Student: The target is a SnoaL-like domain-containing protein from Pseudomonadota.

Target sequence: MSDDLQARVERLEARIHELEAIEGVRSAILDYALAHDCGQSDRVADLFTEQAQLDITGFSPDLDTTIKGREAIRAMYTALDKQYDNNPPFKHMVTNCHVTLESETAVAVTYLHQWGGPRTDAGPGGELYQDRLELESDGQWRFAHKRIVSTSTQTVGDAVSNDLTVGSE

Starting binder: MSRSDKARRILRLAKEELKKVNKKGKYKKLIKKAQKLLDNEDEDFTEDEMKEALKVLAKAKKALESEGVNTAAIFANLPH

Predicted structure:
Amino acid sequence: MSDDLQARVERLEARIHELEAIEGVRSAILDYALAHDCGQSDRVADLFTEQAQLDITGFSPDLDTTIKGREAIRAMYTALDKQYDNNPPFKHMVTNCHVTLESETAVAVTYLHQWGGPRTDAGPGGELYQDRLELESDGQWRFAHKRIVSTSTQTVGDAVSNDLTVGSE
Amino acid sequence: MSRSDKARRILRLAKEELKKVNKKGKYKKLIKKAQKLLDNEDEDFTEDEMKEALKVLAKAKKALESEGVNTAAIFANLPH
Repeated sequence: MSDDLQARVERLEARIHELEAIEGVRSAILDYALAHDCGQSDRVADLFTEQAQLDITGFSPDLDTTIKGREAIRAMYTALDKQYDNNPPFKHMVTNCHVTLESETAVAVTYLHQWGGPRTDAGPGGELYQDRLELESDGQWRFAHKRIVSTSTQTVGDAVSNDLTVGSE
Repeated sequence: MSRSDKARRILRLAKEELKKVNKKGKYKKLIKKAQKLLDNEDEDFTEDEMKEALKVLAKAKKALESEGVNTAAIFANLPH
């Protein structure tokens, strides 16, 4: 095989792997939203690494919540689904997913828009997901760190500047 | 959903959990404050009302945690 042909094959393979990674990261974020809306807490938990961290922040410092580990995260979503009787007050509409890849890790910033569910007349709201994902050996991209950040009282720029997930750990 | 609506949703959930652990009226005053904030649901909270709501929520979180209640699901009713 010529050196030129080998180099072209390697470049094409690298580009394909990059595109697959971006798709895998975005698919994980979309899968989270759908699984959560369907009350499928086991599927939600499986999108997290075993030692994952989940943060809920930005509304008030006294109400900031951190949950560590896939099993604690599963328990939280299970309790939430029971609380709503598997009929959450809004649908998760995720958009503007910006992905930055670094080898087998990724950081993503995603906008969450809340659309009213069948049990509530609550209007739209705005939150950010600031995610760090890892490609695991089974080929699945999983959240190693998910930050859910309220933007109802701050700008997106301020929310991103105040967090450690985007751009570094 | 407005910040007032988010706060009201969490206040409702926290109030109901406090009632479950309210032995001998230990949390009667806190429950009453939560209910008073919930009575005016047709208007956004004023700045002073929001401060009071956040104060009540912080106290409720500490109270529920001291009773061994897992509060993550309650406060996950912010964004999730």

All structures and outcomes here are computed predictions, untested by experiment.

What happens when the binder changes Ala7 to Lys and Ala72 to Ser?

Tutor: The variant ranks lower. In the parent, Ala7 in helix 1 grazes target Phe59, and Ala72 in helix 4 rests against target Ile67 and Met76. Both replacements are more polar, but the variant cannot be placed reliably on the target, so the cause stays open.

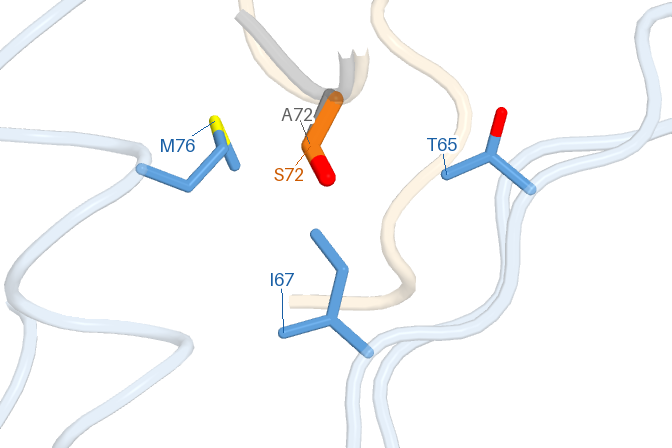
Ala72 to Ser overlaid on the parent's pose, with the old side chain gray, the new one orange and target Thr65, Ile67 and Met76 blue. Dashes in these pictures mark polar contacts in a single prediction; the discussion ignores those that don't recur across predictions.

Student: What about Leu13 to Phe with Ala72 to Gln?

Tutor: It ranks about level, so the parent stays. Phe13 in helix 1 keeps leucine's contact with target Gln83 and reaches Tyr84. Gln72 keeps target Ile67 but trades Met76 for Thr65, while binder Pro79 loses target Ile56. The gains and losses may cancel.

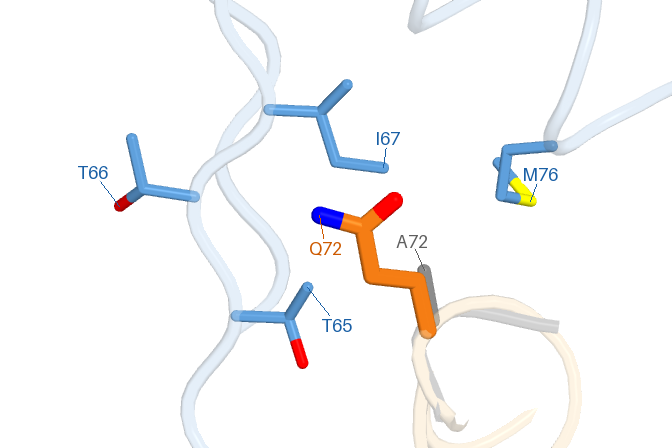
Ala72 to Gln beside target Thr65, Ile67 and Met76.

Student: And Ala7 to Asp with Ala58 to Val?

Tutor: That pair is expected to hurt. The parent's Ala7 lies near target Phe59, and Ala58 in helix 3 meets target Asp62. Added charge or branching might fit poorly there, but no dependable pose emerges to tell us.

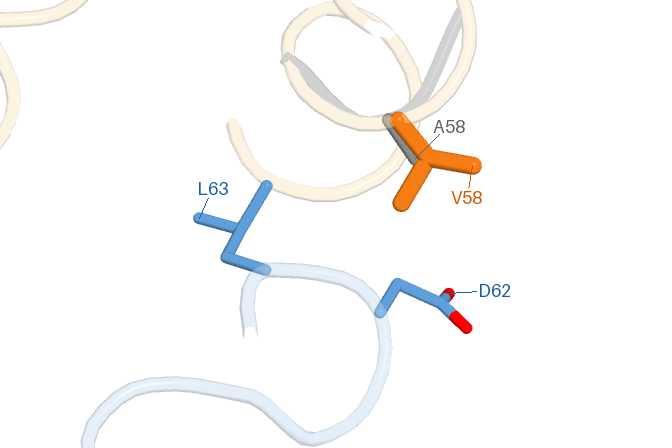
Ala58 to Val overlaid on the parent's pose, near target Asp62 and Leu63.

Student: What does Ala72 to Asn do alone?

Tutor: It ranks lower than this parent. An amide replaces the methyl group that touched target Ile67 and Met76. The binder's placement becomes uncertain, leaving no new contacts to explain the drop.

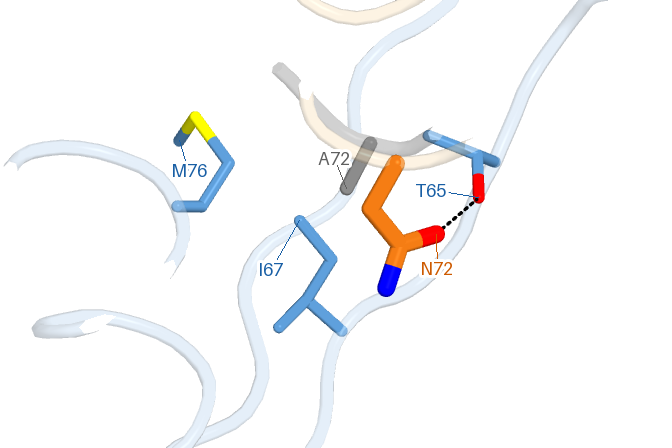
Ala72 to Asn with target Thr65, Ile67 and Met76.

Student: How about Ala76 to Ser and His80 to Phe?

Tutor: This variant ranks far lower, without a trustworthy pose. In the parent, Ala76 in helix 4 touches target Met76. His80, the binder's last residue, nestles against target His36, Leu80 and Phe90, while its backbone hydrogen-bonds to Tyr32, His36, His92 and Tyr129. A nonpolar ring might unsettle that polar network, though Ser76 could contribute too.

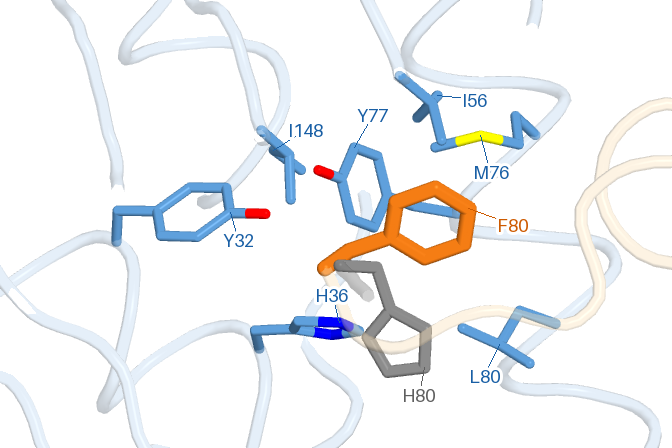
His80 to Phe among target Tyr32, His36, Tyr77 and Leu80.

Student: Suppose His80 to Phe comes with Arg3 to Tyr?

Tutor: It also ranks far lower, and its placement is unresolved. The parent's Arg3, in helix 1, hydrogen-bonds to the backbone of target Phe59 and lies against Phe59 and Thr153. Phe80 is common to both large drops, which casts suspicion on it without isolating it.

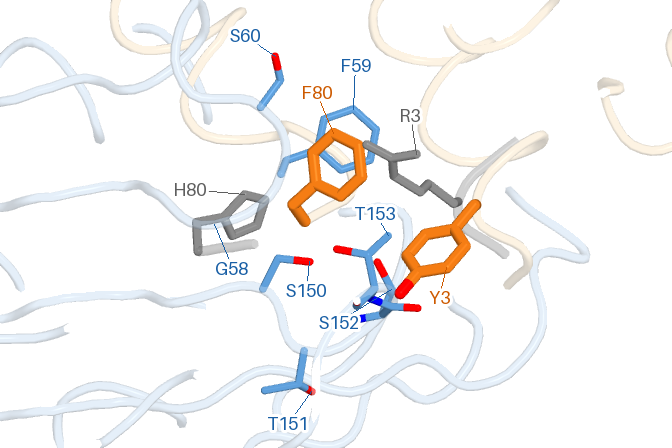
His80 to Phe and Arg3 to Tyr overlaid on the parent's pose, with target Phe59, Ser152 and Thr153.

Student: And Leu57 to Tyr with His80 to Leu?

Tutor: Together they are expected to hurt greatly, and no convincing complex emerges. Leu57 in helix 3 had a hydrophobic partner in target Leu63. Tyrosine may crowd that spot, or leucine may suit the polar surroundings of the binder's tail poorly.

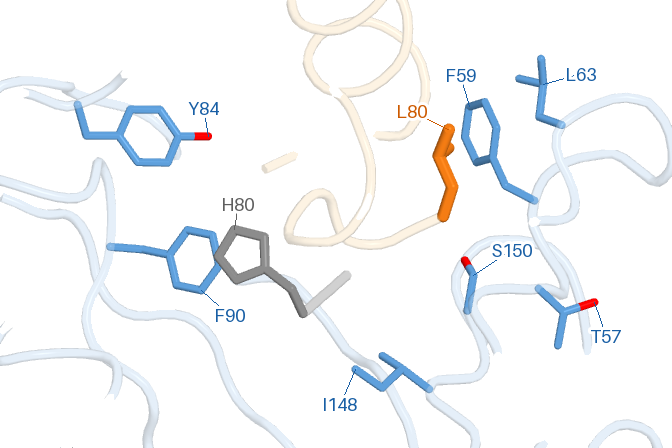
His80 to Leu overlaid on the parent's pose, with target Tyr84, Phe90 and Ile148.

Student: What comes of Lys61 to Leu?

Tutor: It ranks lower. Lys61 in helix 3 only brushes target Asp62, Asp64 and Thr65, but charges attract without close packing. Leucine may forfeit that attraction to the aspartates, although the variant has no reliable pose to check.

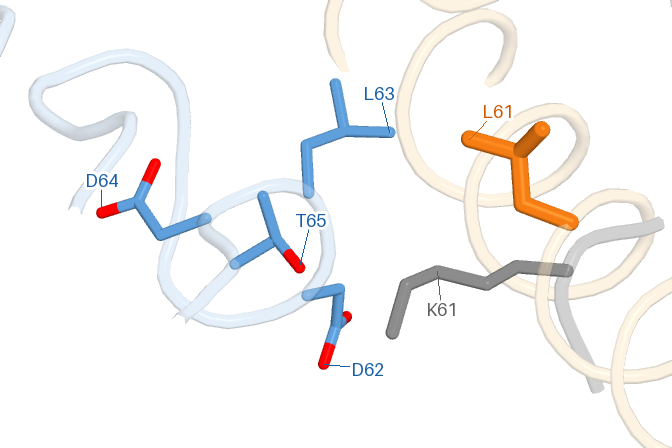
Lys61 to Leu near target Asp62, Asp64 and Thr65.

Student: What about Arg9 to Ile with His80 to Asn?

Tutor: This variant ranks higher and becomes the parent. Arg9 in helix 1 skimmed target Tyr84, Pro89 and Phe90, whereas Ile9 settles against Phe90, a natural hydrophobic pairing. Asn80 keeps the backbone hydrogen bonds to target Tyr32 and His36 but loses histidine's other contacts. Binder Met1 gains packing with target Phe90 and a backbone-to-backbone hydrogen bond with Gln114, and binder Arg3 reaches target Ser152. Either change could be responsible.

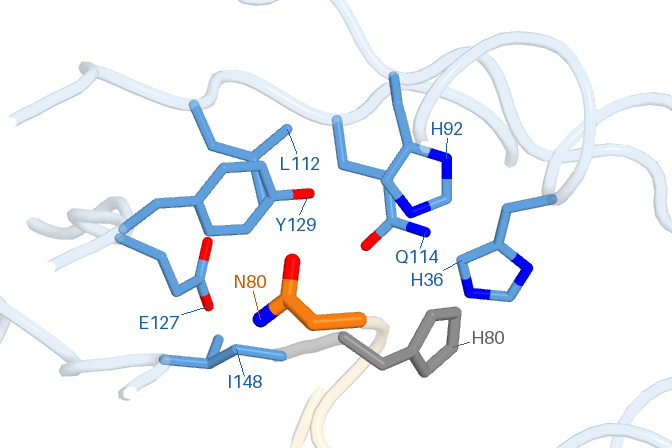
His80 to Asn among target His36, His92, Gln114 and Tyr129.

Student: How do Ala76 to Gly and Asn77 to Tyr fare?

Tutor: The rank is essentially unchanged, and neither is kept. Gly76 loosens the contact with target Met76. Next door in helix 4, Tyr77 keeps target Leu80 and exchanges a hydrogen bond to Gln83 for packing against Tyr84 and Pro89. Binder Met1 loses its backbone pairing with target Gln114. The ring's added surface may offset those losses.

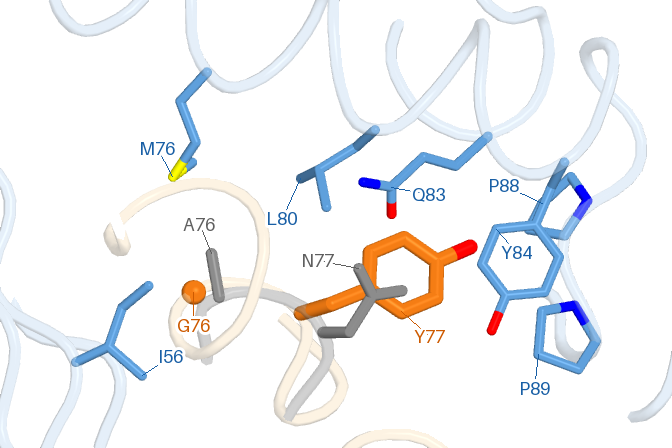
Asn77 to Tyr and Ala76 to Gly with target Met76, Leu80, Tyr84 and Pro89.

Student: And Pro79 to Ala?

Tutor: This single change is expected to help greatly, and it is carried forward. Pro79, in the binder's terminal loop, made a backbone hydrogen bond to target Gln114; alanine instead tucks against target Glu127 and Ile148. Binder Asn80 gains a hydrogen bond to target His36, and binder Ala72 and Ala76 pick up target Met76 and Leu80 respectively, though binder Met1 loses its backbone pairing with Gln114. Removing proline's rigid ring plausibly lets the tail seat better.

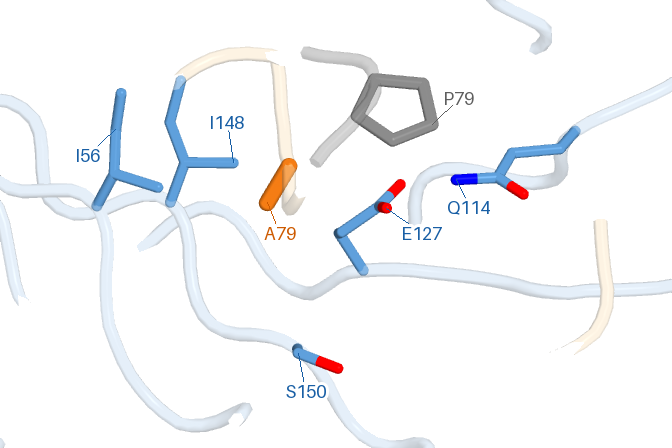
Pro79 to Ala beside target Gln114, Glu127 and Ile148.

Student: What happens with Ala72 to Leu and Ala73 to Leu?

Tutor: The variant ranks lower. Leu72 meets the same target residues as alanine, Ile67 and Met76. Leu73, also in helix 4, still touches target Ala79 but loses its backbone hydrogen bond to target Gln83, and binder Leu13 loses Gln83 too. The extra bulk finds no new partners and may shift the helix.

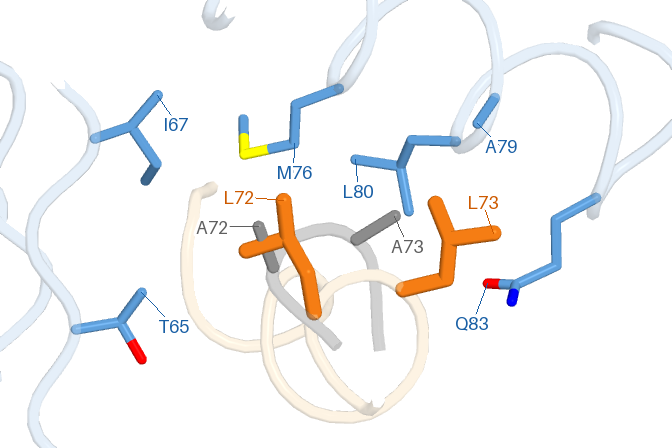
Ala73 to Leu and Ala72 to Leu with target Ile67, Met76, Ala79 and Gln83.

Student: And Met1 to Ser with Ala73 to Val?

Tutor: That ranks far lower. Met1 lay against target Pro89 and Phe90, its backbone hydrogen-bonding to Gln114 and Gly123, while Ser1 finds no lasting partner. Val73 keeps target Ala79 and adds Met76 but loses the bond to Gln83. Binder Arg3 also loses its bond to target Phe59, and Ala72 and Ala76 give up their recent gains. A released N-terminus, a crowded helix 4 or both could account for it.

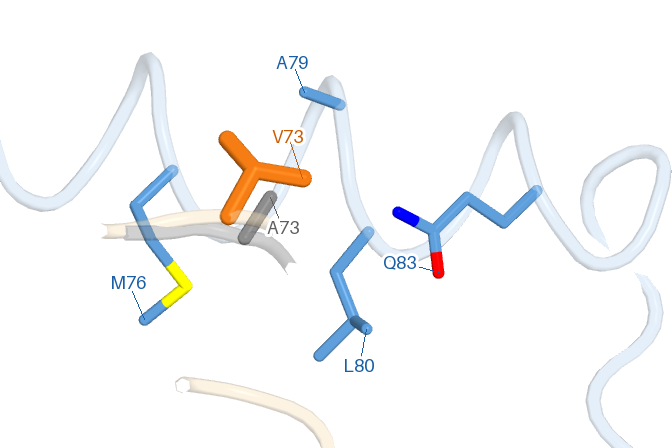
Ala73 to Val near target Met76, Ala79 and Gln83.

Student: What about Ile10 to Val with Ala72 to Asn?

Tutor: The pair ranks higher and gives the new parent. Position 10 in helix 1 has no persistent target contact before or after. Asn72 keeps target Ile67 and Met76 and adds Thr65. Binder Ser2 and Lys6 gain hydrogen bonds to target Arg119 and Gln114 respectively, and binder Asp5 meets target Pro118, while Lys6 leaves target Phe59. Asn72 alone ranked lower earlier, so either the intervening changes alter its effect or Val10 contributes, perhaps by adjusting the binder's fold.

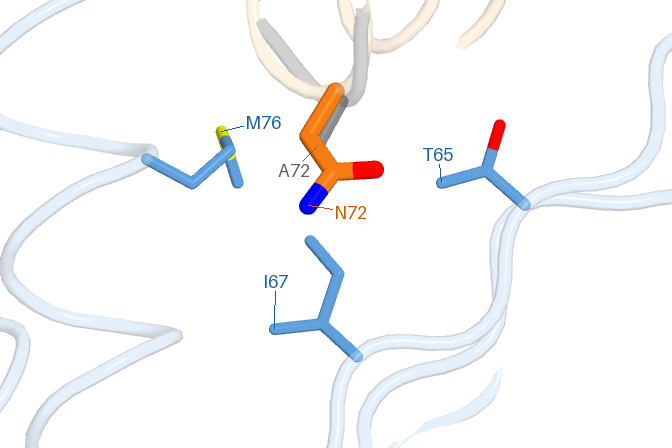
Ala72 to Asn alongside target Thr65, Ile67 and Met76.

Student: How does Arg3 to Asn with Lys61 to Phe compare?

Tutor: It is expected to hurt badly. Arg3 hydrogen-bonded to target Phe59's backbone and lay along Phe59, Ser152 and Thr153; the shorter Asn3 hardly reaches the latter two. Binder Phe61 and Phe75 gain packing with target Leu63 and Thr65 respectively, but binder Met1 loses target Pro118, and the new Ser2 and Lys6 bonds disappear. Arginine's reach may matter, though the lost lysine charge could too.

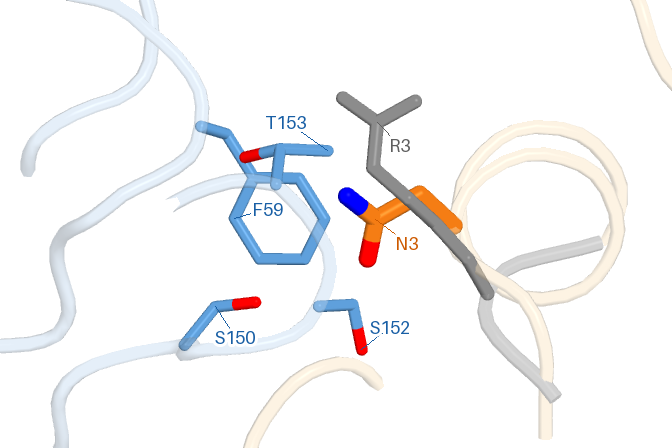
Arg3 to Asn beside target Phe59, Ser152 and Thr153.

Student: What does Leu78 to Arg do?

Tutor: It ranks about the same, so leucine stays. From helix 4, Arg78 preserves the packing against target Phe59 and Leu63, adds Ile56, and hydrogen-bonds to Thr65 and the backbones of Ile56 and Leu63. However, binder Met1, Ser2 and Leu13 lose target Pro118, Arg119 and Gln83 respectively. Those losses, or the cost of burying a charge, may cancel the gains.

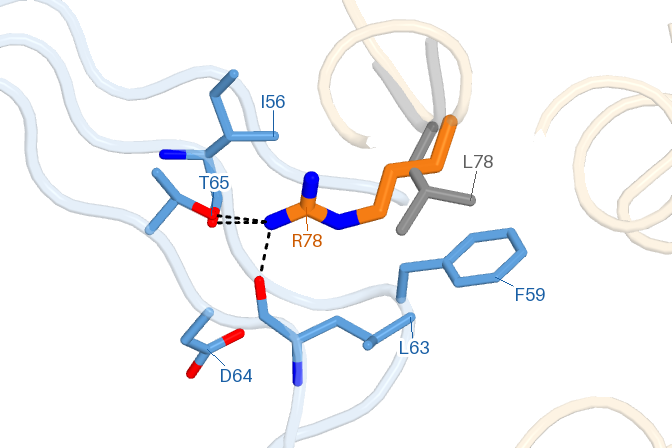
Leu78 to Arg among target Ile56, Phe59, Leu63 and Thr65.

Student: And Arg3 to Met with Ala79 to Tyr?

Tutor: This variant ranks far lower. Met3 still touches target Phe59 and Ser152 but lacks arginine's hydrogen bond and its contact with Thr153. Tyr79 leaves target Glu127 and Ile148 for Ile56 and Phe59, perhaps because the ring cannot fit alanine's niche. Binder Met1 regains backbone pairing with target Gln114, but binder Lys6, Leu13 and Leu54 lose target Gln114, Gln83 and Phe59 respectively. The two changes' effects cannot be separated.

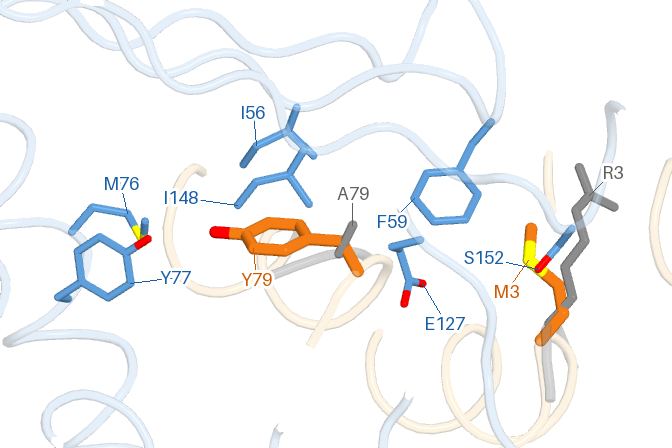
Ala79 to Tyr and Arg3 to Met with target Ile56, Phe59, Glu127 and Ile148.

Student: Which design is best overall?

Tutor: The one carrying Arg9 to Ile, Ile10 to Val, Ala72 to Asn, Pro79 to Ala and His80 to Asn. It ranks far higher than the start, with a confidently predicted interface.

Final binder: MSRSDKARIVLRLAKEELKKVNKKGKYKKLIKKAQKLLDNEDEDFTEDEMKEALKVLAKAKKALESEGVNTNAIFANLAN

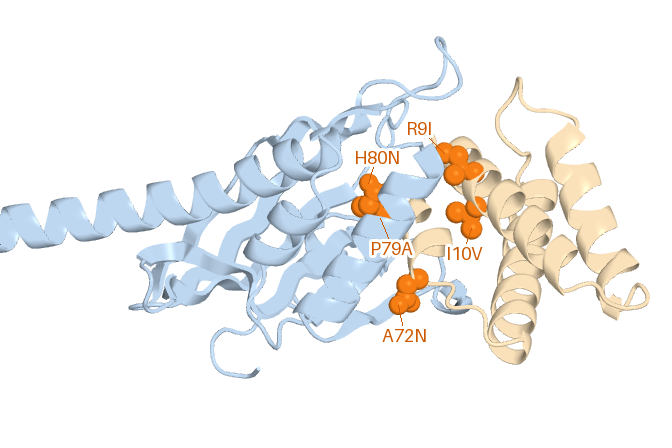
The final complex, with the target pale blue, the binder pale orange and side chains differing from the start as orange spheres.

Student: So what does this target want from a binder?

Tutor: The predictions favor engaging it with both ends of the chain. The clearest lesson is alanine over proline at binder position 79, against target Glu127 and Ile148. Position 80 appears to suit a polar residue: the final asparagine hydrogen-bonds through its backbone or side chain to target Tyr32, His36, His92 and Gln114. At the other end, they favor keeping hydrophobic Met1 against target Phe90, long Arg3 bonding to target Phe59's backbone, and positive Lys6 paired with target Glu127.

In between, binder Leu54, Leu57, Phe75 and Leu78 supply hydrophobic cover for the target's Phe59 and Leu63 patch, Lys61 is worth keeping near the target's aspartates, and Asn77 hydrogen-bonds to target Gln83 and Tyr84. The best choice at binder position 72 seems to depend on context.

The predictions discourage nonpolar replacements at binder position 80, bulk at 73 or 79, and giving up Met1 or Arg3, though each of those warnings rests on paired changes.